The target is a fasciclin domain-containing protein from Anseongella ginsenosidimutans.

Target sequence: MNRYNKHLKRTAWLLSGLILLAASCSKDEYYMDGGVSDPRFEGSIIEYLDSQPFHFDTLATIVRLAGLEDEFTNDSLTFFAPTDNTIKNTVEILNDLLYSGGKDTIKTLNQVDTLLWRKYLSRYLFEGVFELKDYPQIDFEVKQIYPGQNFYSYDGDVMNVGLIYHDQNGVQYVGYRQLSISFIPDVSRPESNWTTALVASANIRPLNGMVHVLSDDHTFLFDMFNLANELSIVMPDAGSTAEQ

Starting minibinder: NQLRKIYEKQLEKVRERLEKFLEMELKLAVRLRGITDPEEIEKVREKYEEKLEEFMEMVEENAEERLEAELEALE

Folding the sequences together gives this model.
């Protein structure tokens, strides 16, 4: 049984090696972190977020509320950045849930307990500086062969990061490279119930770290149901008879 | 009662928004896993529906407690 799996992994490794050589012949993005290209940013991670206010103004505010500004300025980090659009979409849903339960809604971000912002934002944050090529392959159809890699996030959640090798013109693994990041909610059942986001723009390199920007189409914080429940406990009553 | 009908309508809106949100997650999961068989898609959807129902039971309980408090205040 393990012998059969070892043969499959050896075969997949050899095939992955061949695909990597073919991908190396594709010129796009192989030189991203080697020079003074557009991916480099002459500032810290937090300064990068501030420099892109149309995408990250809300996110930068949350970073500061979470008490993470010093880390985003000075520490060697990899950050999978959600966009403001993702945050807005999730806050709208959270507000509908809060309103239905008779709770105060989020009108300003500082209404949310800063420890909750820190807890959930830390799922996007990892010690060390890792670019796209530093991550192993993932294939969600055959995770037993190409599983990506599990990491502890900054607050100790288990996350999986993996590099998707897209197909092109029917040829396996020779197309576009794309990172995925997945939340693993139950470490005793580590293959079940992943919540996944895809990276839309990788290898943005501030002075103190690495930023990978997530696509807009994911669940902010990877666990909206638990966030909604925790907010319902801590948010003050607003629609109650006592207020009106 | 008109107040109860207002609450029930709000709960239906919450359910609809959560269903749309979970459909987005379901579509991504199905796409990444390469599932094309409608029966297998329905098995994955069933897991999401179980999560939705668990959450809605809690939301409905909280909404019912709020409704009863407001009804008592109105007499």
């Amino acid at each position: 049984m393990n012998r059969y799996n070892k043969h499959l992994k050896r075969t997949a490794w050899l095939l992955s090696g061949l695909i990597l050589l073919a991908a190396s012949c594709s010129k796009d993005e192989y030189y991203m972190d080697g020079g003074v290209s557009d991916p480099r940013f002459e500032g810290s991670i937090i300064e990068y977020l501030d420099s892109q206010p149309f995408h990250f103004d809300t996110l930068a505010t949350i970073v500061r509320l979470a008490g993470l500004e010093d880390e985003f300025t000075n520490d060697s980090l990899t950050f999978f950045a959600p966009t403001d659009n993702t945050i807005k979409n999730t806050v709208e849903i959270l507000n509908d849930l809060l309103y239905s339960g008779g709770k105060d809604t989020i009108k300003t971000l500082n209404q949310v307990d800063t420890l909750l912002w820190r807890k959930y934002l830390s799922r996007y944050l990892f010690e060390g500086v890792f670019e796209l090529k530093d991550y192993p392959q993932i294939d969600f159809e055959v995770k037993q062969i190409y599983p990506g890699q599990n990491f502890y996030s900054y607050d100790g959640d288990v996350m999986n990061v993996g590099l998707i090798y897209h197909d092109q013109n029917g040829v396996q693994y020779v197309g576009y490279r794309q990172l995925s990041i997945s939340f693993i909610p139950d470490v005793s059942r580590p293959e079940s119930n992943w919540t996944t986001a895809l990276v839309a723009s990788a290898n943005i390199r501030p002075l103190n770290g690495m930023v990978h920007v997530l696509s807009d189409d994911h669940t902010f914080l990877f666990d909206m149901f638990n966030l909604a429940n925790e907010l319902s406990i801590v948010m003050p009553d607003a629609g109650s008879t006592a207020e009106q | 009662n008109q107040l109860r009908k207002i609450y029930e309508k709000q709960l239906e809106k919450v359910r609809e928004r959560l269903e749309k949100f979970l459909e987005m997650e379901l579509k991504l999961a199905v796409r990444l896993r390469g599932i094309t068989d409608p029966e297998e898609i329905e098995k994955v959807r069933e897991k999401y529906e179980e999560k939705l129902e668990e959450f809605m039971e809690m939301v409905e309980e909280n909404a019912e407690e709020r409704l009863e408090a407001e009804l008592e205040a109105l007499e």

Every structure and effect on binding here is computed, not measured, and reflects how a structure prediction model judges the interface.

## Candidate 1: E25, K51, E70

The binder mutations are E25->G on helix 1, with K51->N and E70->R on helix 2. E25 hydrogen-bonds to target T219, K51 rests against target F225, and E70 grazes target T241.

The set is predicted to be very harmful. No reliable binding pose emerges, so there are no new contacts to read. Glycine cannot make the side-chain bond and tends to weaken helices, making it a plausible culprit.

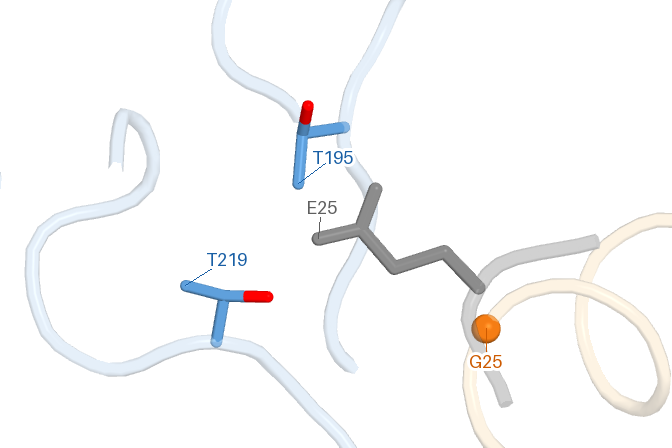
E25->G near target T195 and T219, with the old side chain gray, the new residue orange and the target blue. The close-ups each come from a single predicted structure, whose polar contacts are dashed; the text follows the consensus of the predictions, so the two can differ.

## Candidate 2: R33, A63

R33->Y changes a helix 1 residue that only brushes target F140 and E141. On helix 2, A63->L enlarges one that scarcely reaches target S100.

This pair scores above the start and becomes the parent sequence. Y33 packs against target F140 and hydrogen-bonds to K143, while L63 covers target Y99 and S100. Both put nonpolar surface beside an aromatic ring, so either could explain the gain.

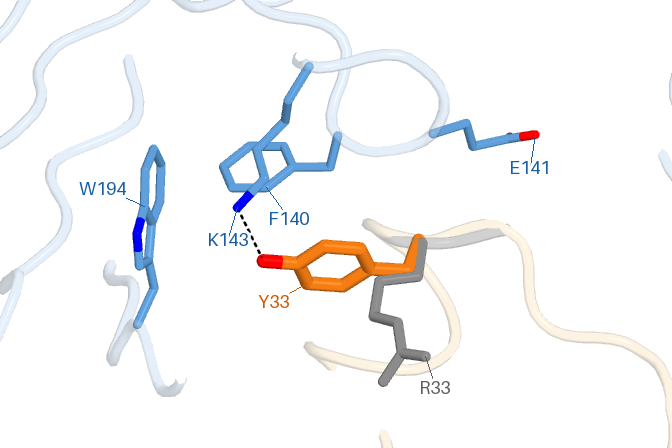
R33->Y with target F140, E141, K143 and W194.

## Candidate 3: L32, Y33

L32->G and Y33->P alter the end of helix 1, where both residues touch target F140. L32 also meets target T196, and Y33 bonds to target K143.

The result falls far below the parent sequence. The binder shifts, G32 makes only glancing contacts, and P33 keeps F140 without the hydrogen bond. Lost packing and two poor helix formers in a row probably loosen this end.

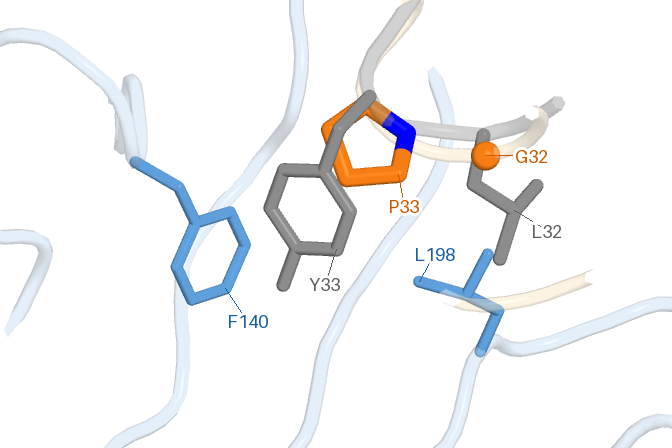
L32->G and Y33->P with target F140 and L198.

## Candidate 4: F21, E25

F21->M replaces a ring lying against target T219 and M224, and E25->D shortens the side chain bonded to T219.

Together they are predicted to be harmful. M21 keeps those contacts and adds target I93, and D25 still bonds to T219, but the pose moves. A flexible methionine may fit less snugly, or the shorter acid may pull the helix out of place.

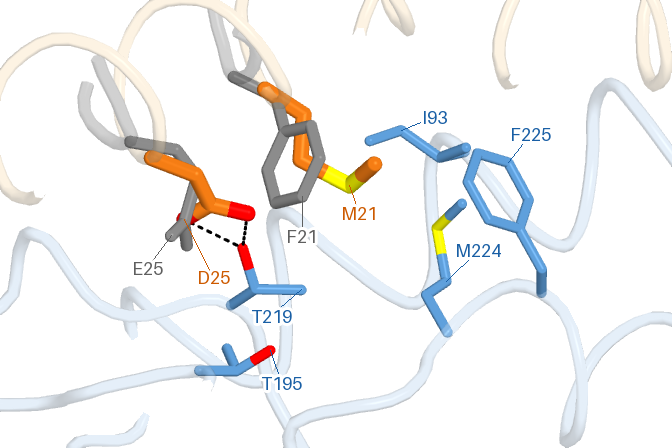
F21->M and E25->D with target I93, T195, T219, M224 and F225.

## Candidate 5: L18, M24, Y33

Helix 1 takes L18->A, M24->F and Y33->L. On the target, L18 touches I93 and F225, M24 touches D217 and H218, and Y33 engages F140 and K143.

This candidate scores far below the parent sequence. In a shifted pose, A18 retains only F225, F24 finds no stable partner, and L33 packs against target F140 and T196 without the K143 bond. Several modest losses likely add up.

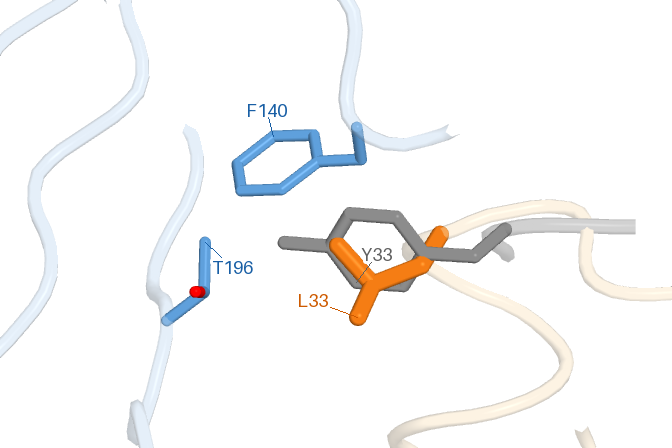
Y33->L with target F140 and T196.

## Candidate 6: Y7, R17

Y7->F removes a hydroxyl from a residue skimming target Y99. R17->M replaces an arginine that lies along target E92 and I93 and forms a salt bridge with D96.

The predicted effect is harmful. F7 has no lasting contact, and M17 touches target I93 and D96 but cannot pair charges. Binder K13 picks up a salt bridge to D96, apparently without making up for the loss.

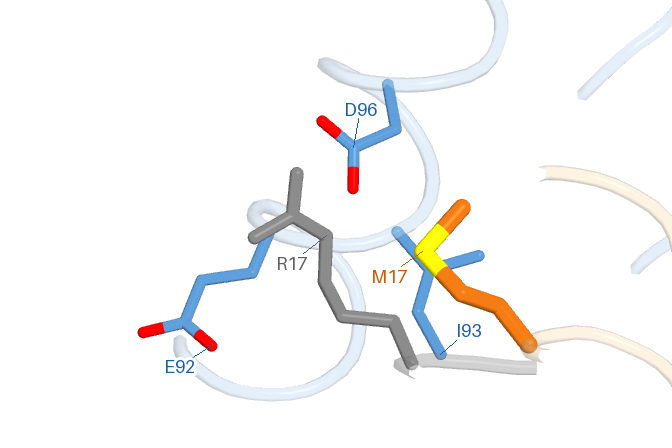
R17->M with target E92, I93 and D96.

## Candidate 7: Q10, F55

Q10->H changes a helix 1 contact with target Y99. F55->V shrinks a helix 2 residue that spans target I93, L97 and F225.

These mutations are predicted to be helpful, and both enter the parent sequence. H10 packs against target D96 and Y99 and hydrogen-bonds to the D96 backbone, while V55 keeps only F225. The new bond may outweigh the lost packing, or the smaller residue may let the helices settle better.

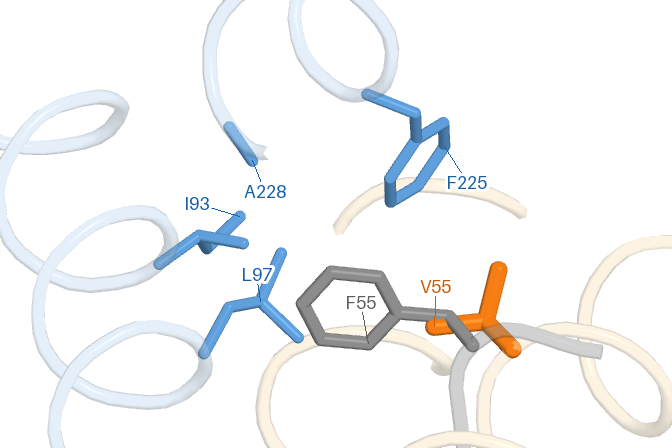
F55->V with target I93, L97, F225 and A228.

## Candidate 8: V14, L22, K27

V14->A, L22->F and K27->E all sit on helix 1. V14 touches target D96, while the other two have no consistent target partner.

The trio scores above the parent sequence and is carried forward. A14 still meets D96, E27 stays out of contact, and F22 now reaches target F225. That aromatic pairing is the most visible explanation, though alanine's preference for helices could contribute.

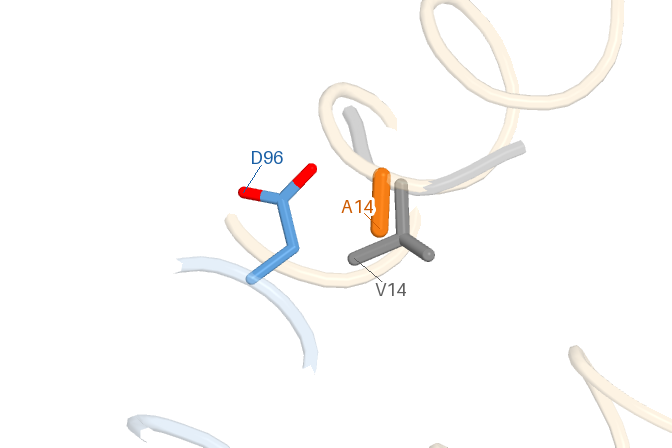
V14->A with target D96.

## Candidate 9: L18, R66

L18->R puts a charge where leucine meets target F225. R66->K replaces a helix 2 arginine that hydrogen-bonds to the backbone of target Y99 and packs against Y99 and G102.

The prediction is strongly harmful. The binder adopts a different pose, with R18 at target S153 and Y154, and K66 at target V129, F130 and D134. The original site probably disfavors a charge in its hydrophobic patch, the loss of arginine's broad hydrogen-bonding group, or both.

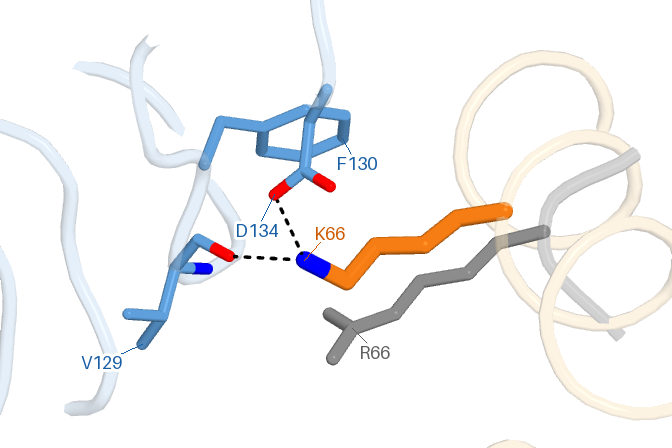
R66->K with target V129, F130 and D134, the old binder overlaid on the new pose.

## Candidate 10: F21, M24

F21->Y adds a hydroxyl to the ring nestled among target I93, T219, M224 and F225. M24->R changes the residue beside target D217.

The pair is predicted to be harmless, with no real gain, so the parent sequence stays. Y21 keeps the same partners and R24 adds a salt bridge to D217. Competition from water may make that bridge worth little.

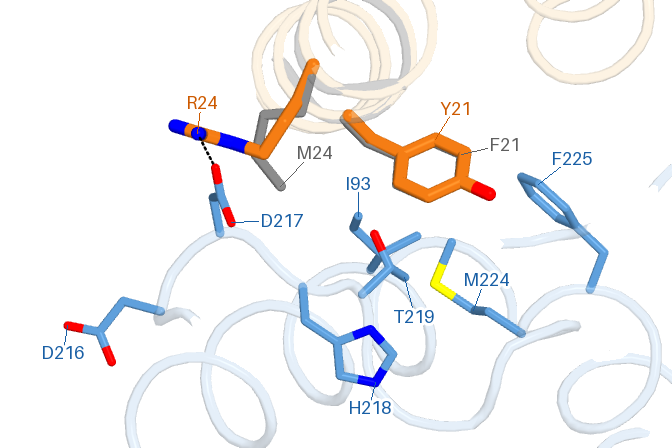
F21->Y and M24->R with target I93, D217, T219, M224 and F225.

## Candidate 11: G34, V55

G34->I changes the binder's connecting loop, where glycine grazes target E141. V55->T makes a contact with target F225 more polar.

Here the candidate lands far below the parent sequence. The pose shifts, with I34 against E141 and T55 against target L97 and F225, and these contacts alone do not explain the drop. The turn may need glycine's flexibility, or the hydroxyl may suit its nonpolar neighbors poorly.

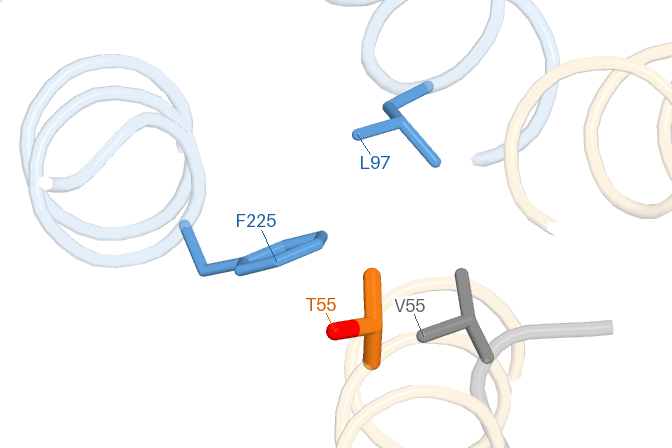
V55->T with target L97 and F225.

## Candidate 12: I6, F21, L28

I6->K, F21->Y and L28->Q come together on helix 1. I6 skims target Y99, F21 occupies its patch around target M224, and L28 leans on target L198.

The candidate scores about level with the parent sequence and is not kept. K6 remains marginal as the pose shifts, Y21 adds a hydrogen bond to target T219, and Q28 bonds to the backbone of target T196. The polar gains may simply offset the lost leucine packing.

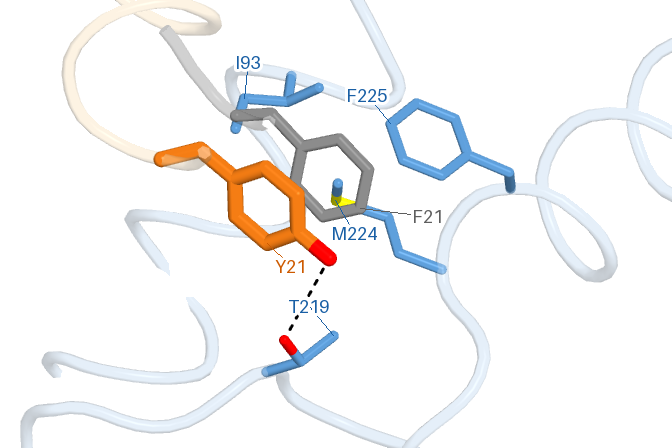
F21->Y with target I93, T219, M224 and F225.

## Candidate 13: F21, N62, L74

F21->Y appears with N62->Q and L74->M, both on helix 2. F21 has its usual partners, N62 touches target S100, and L74 makes no regular contact.

The combination is predicted to be neutral, leaving the parent sequence unchanged. Y21 packs as before, M74 stays free, and Q62 bonds to S100 and reaches target G101. Binder R31 gains a salt bridge to target D217 while E25 loses its T219 bond, perhaps an even trade.

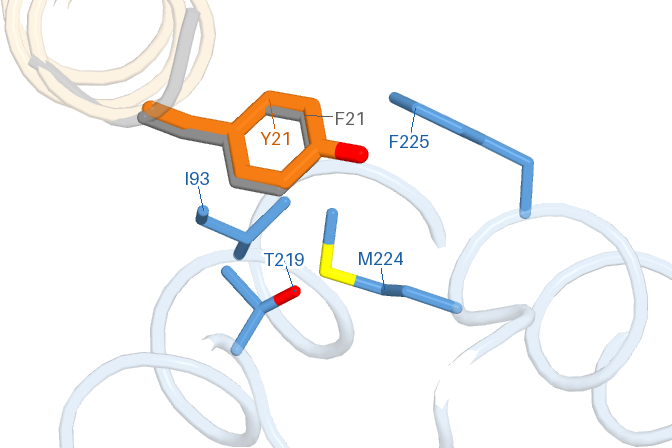
F21->Y with target I93, T219, M224 and F225.

## Candidate 14: L28, N62

L28->Q and N62->Q place glutamines at the contacts with target L198 and S100, respectively.

The two are predicted to be harmless but no better, and neither is retained. Q28 hydrogen-bonds to the backbone at target T196 and D217, and Q62 to S100. These bonds likely just repay the cost of displacing water and leaving L198.

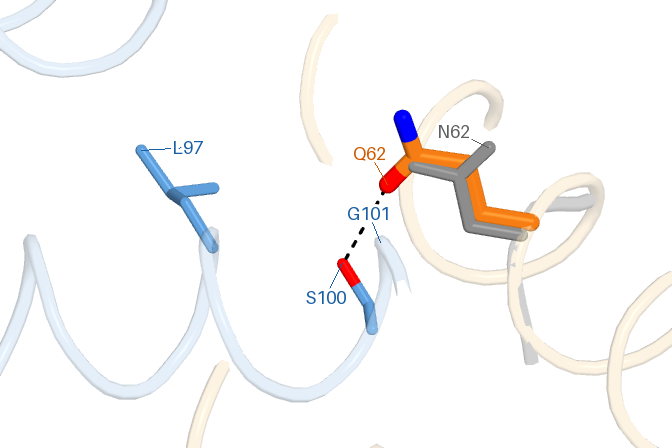
N62->Q with target L97, S100 and G101.

## Candidate 15: I6, E8, N62

The mutations are I6->K, E8->A and N62->Q. I6 hardly reaches target Y99, E8 has no settled contact, and N62 sits against target S100.

Scoring about the same, this candidate leaves the parent sequence in place. K6 and A8 remain peripheral, which probably explains their tolerance. Q62 again bonds to S100, and the binder again trades E25's bond for R31's salt bridge.

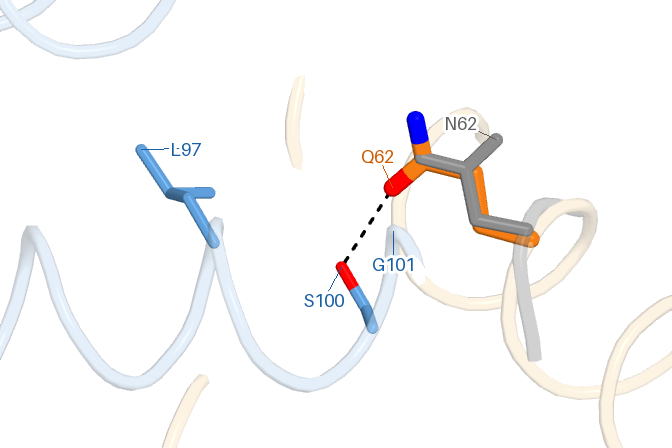
N62->Q with target L97, S100 and G101.

## Candidate 16: P38, R66, E70

Helix 2 receives P38->L, R66->L and E70->K. Only R66 holds the target consistently, at Y99 and G102.

The set is predicted to be very harmful. The binder shifts, L38 makes no stable contact, K70 brushes target E243 and Q244, and L66 keeps only G102. Losing the Y99 backbone bond is a likely cause, though removing the proline could also disturb the start of the helix.

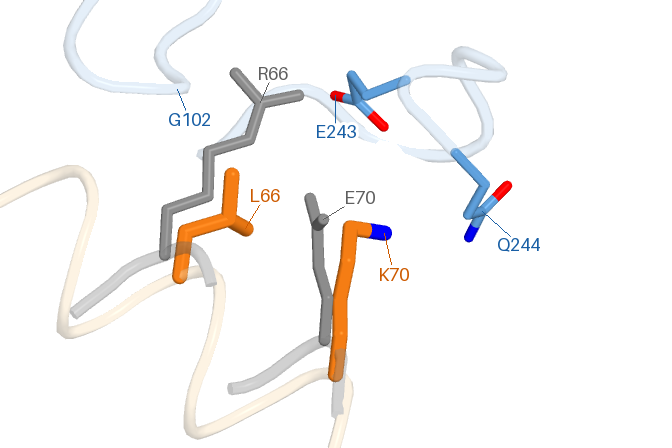
R66->L and E70->K with target G102, E243 and Q244.

## What the predictions favor

The best design is candidate 8, which scores far above the start and has a confidently predicted interface. It carries Q10->H, V14->A, L22->F, K27->E, R33->Y, F55->V and A63->L.

Final sequence: NQLRKIYEKHLEKARERLEKFFEMELELAVRLYGITDPEEIEKVREKYEEKLEEVMEMVEENLEERLEAELEALE

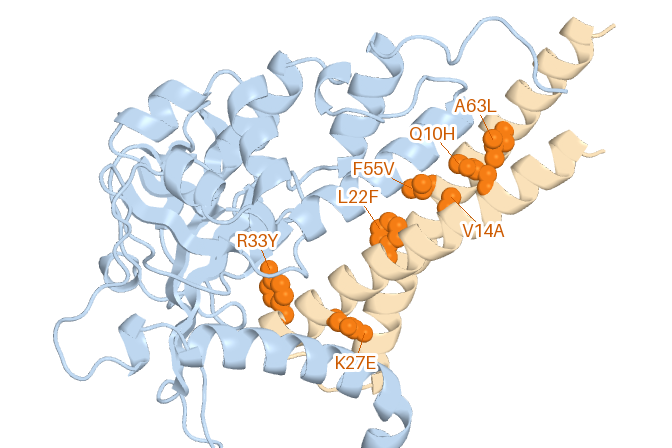
The final complex, with the target pale blue, the binder pale orange and the mutated side chains as orange spheres.

Since mutations always come in groups, single-position preferences are inferences. The predictions favor a hydrophobic center, with binder L18, F22 and V55 around target F225, and phenylalanine or tyrosine at binder 21 against target I93, T219, M224 and F225. At the end of helix 1, binder L32 and Y33 cover target F140.

Polar anchors surround this center. Binder R17 pairs with target E92 and D96, H10 and R66 bond to the target backbone at D96 and Y99, and E25 reaches target T219. Binder L63 adds nonpolar packing against target Y99 and S100.

Extra polar bonds from binder positions 24, 28 and 62 bring no predicted gain. The predictions argue against glycine or proline within helix 1, a bulky residue at binder G34, charged or polar groups at binder 18 and 55, and replacing R17 or R66.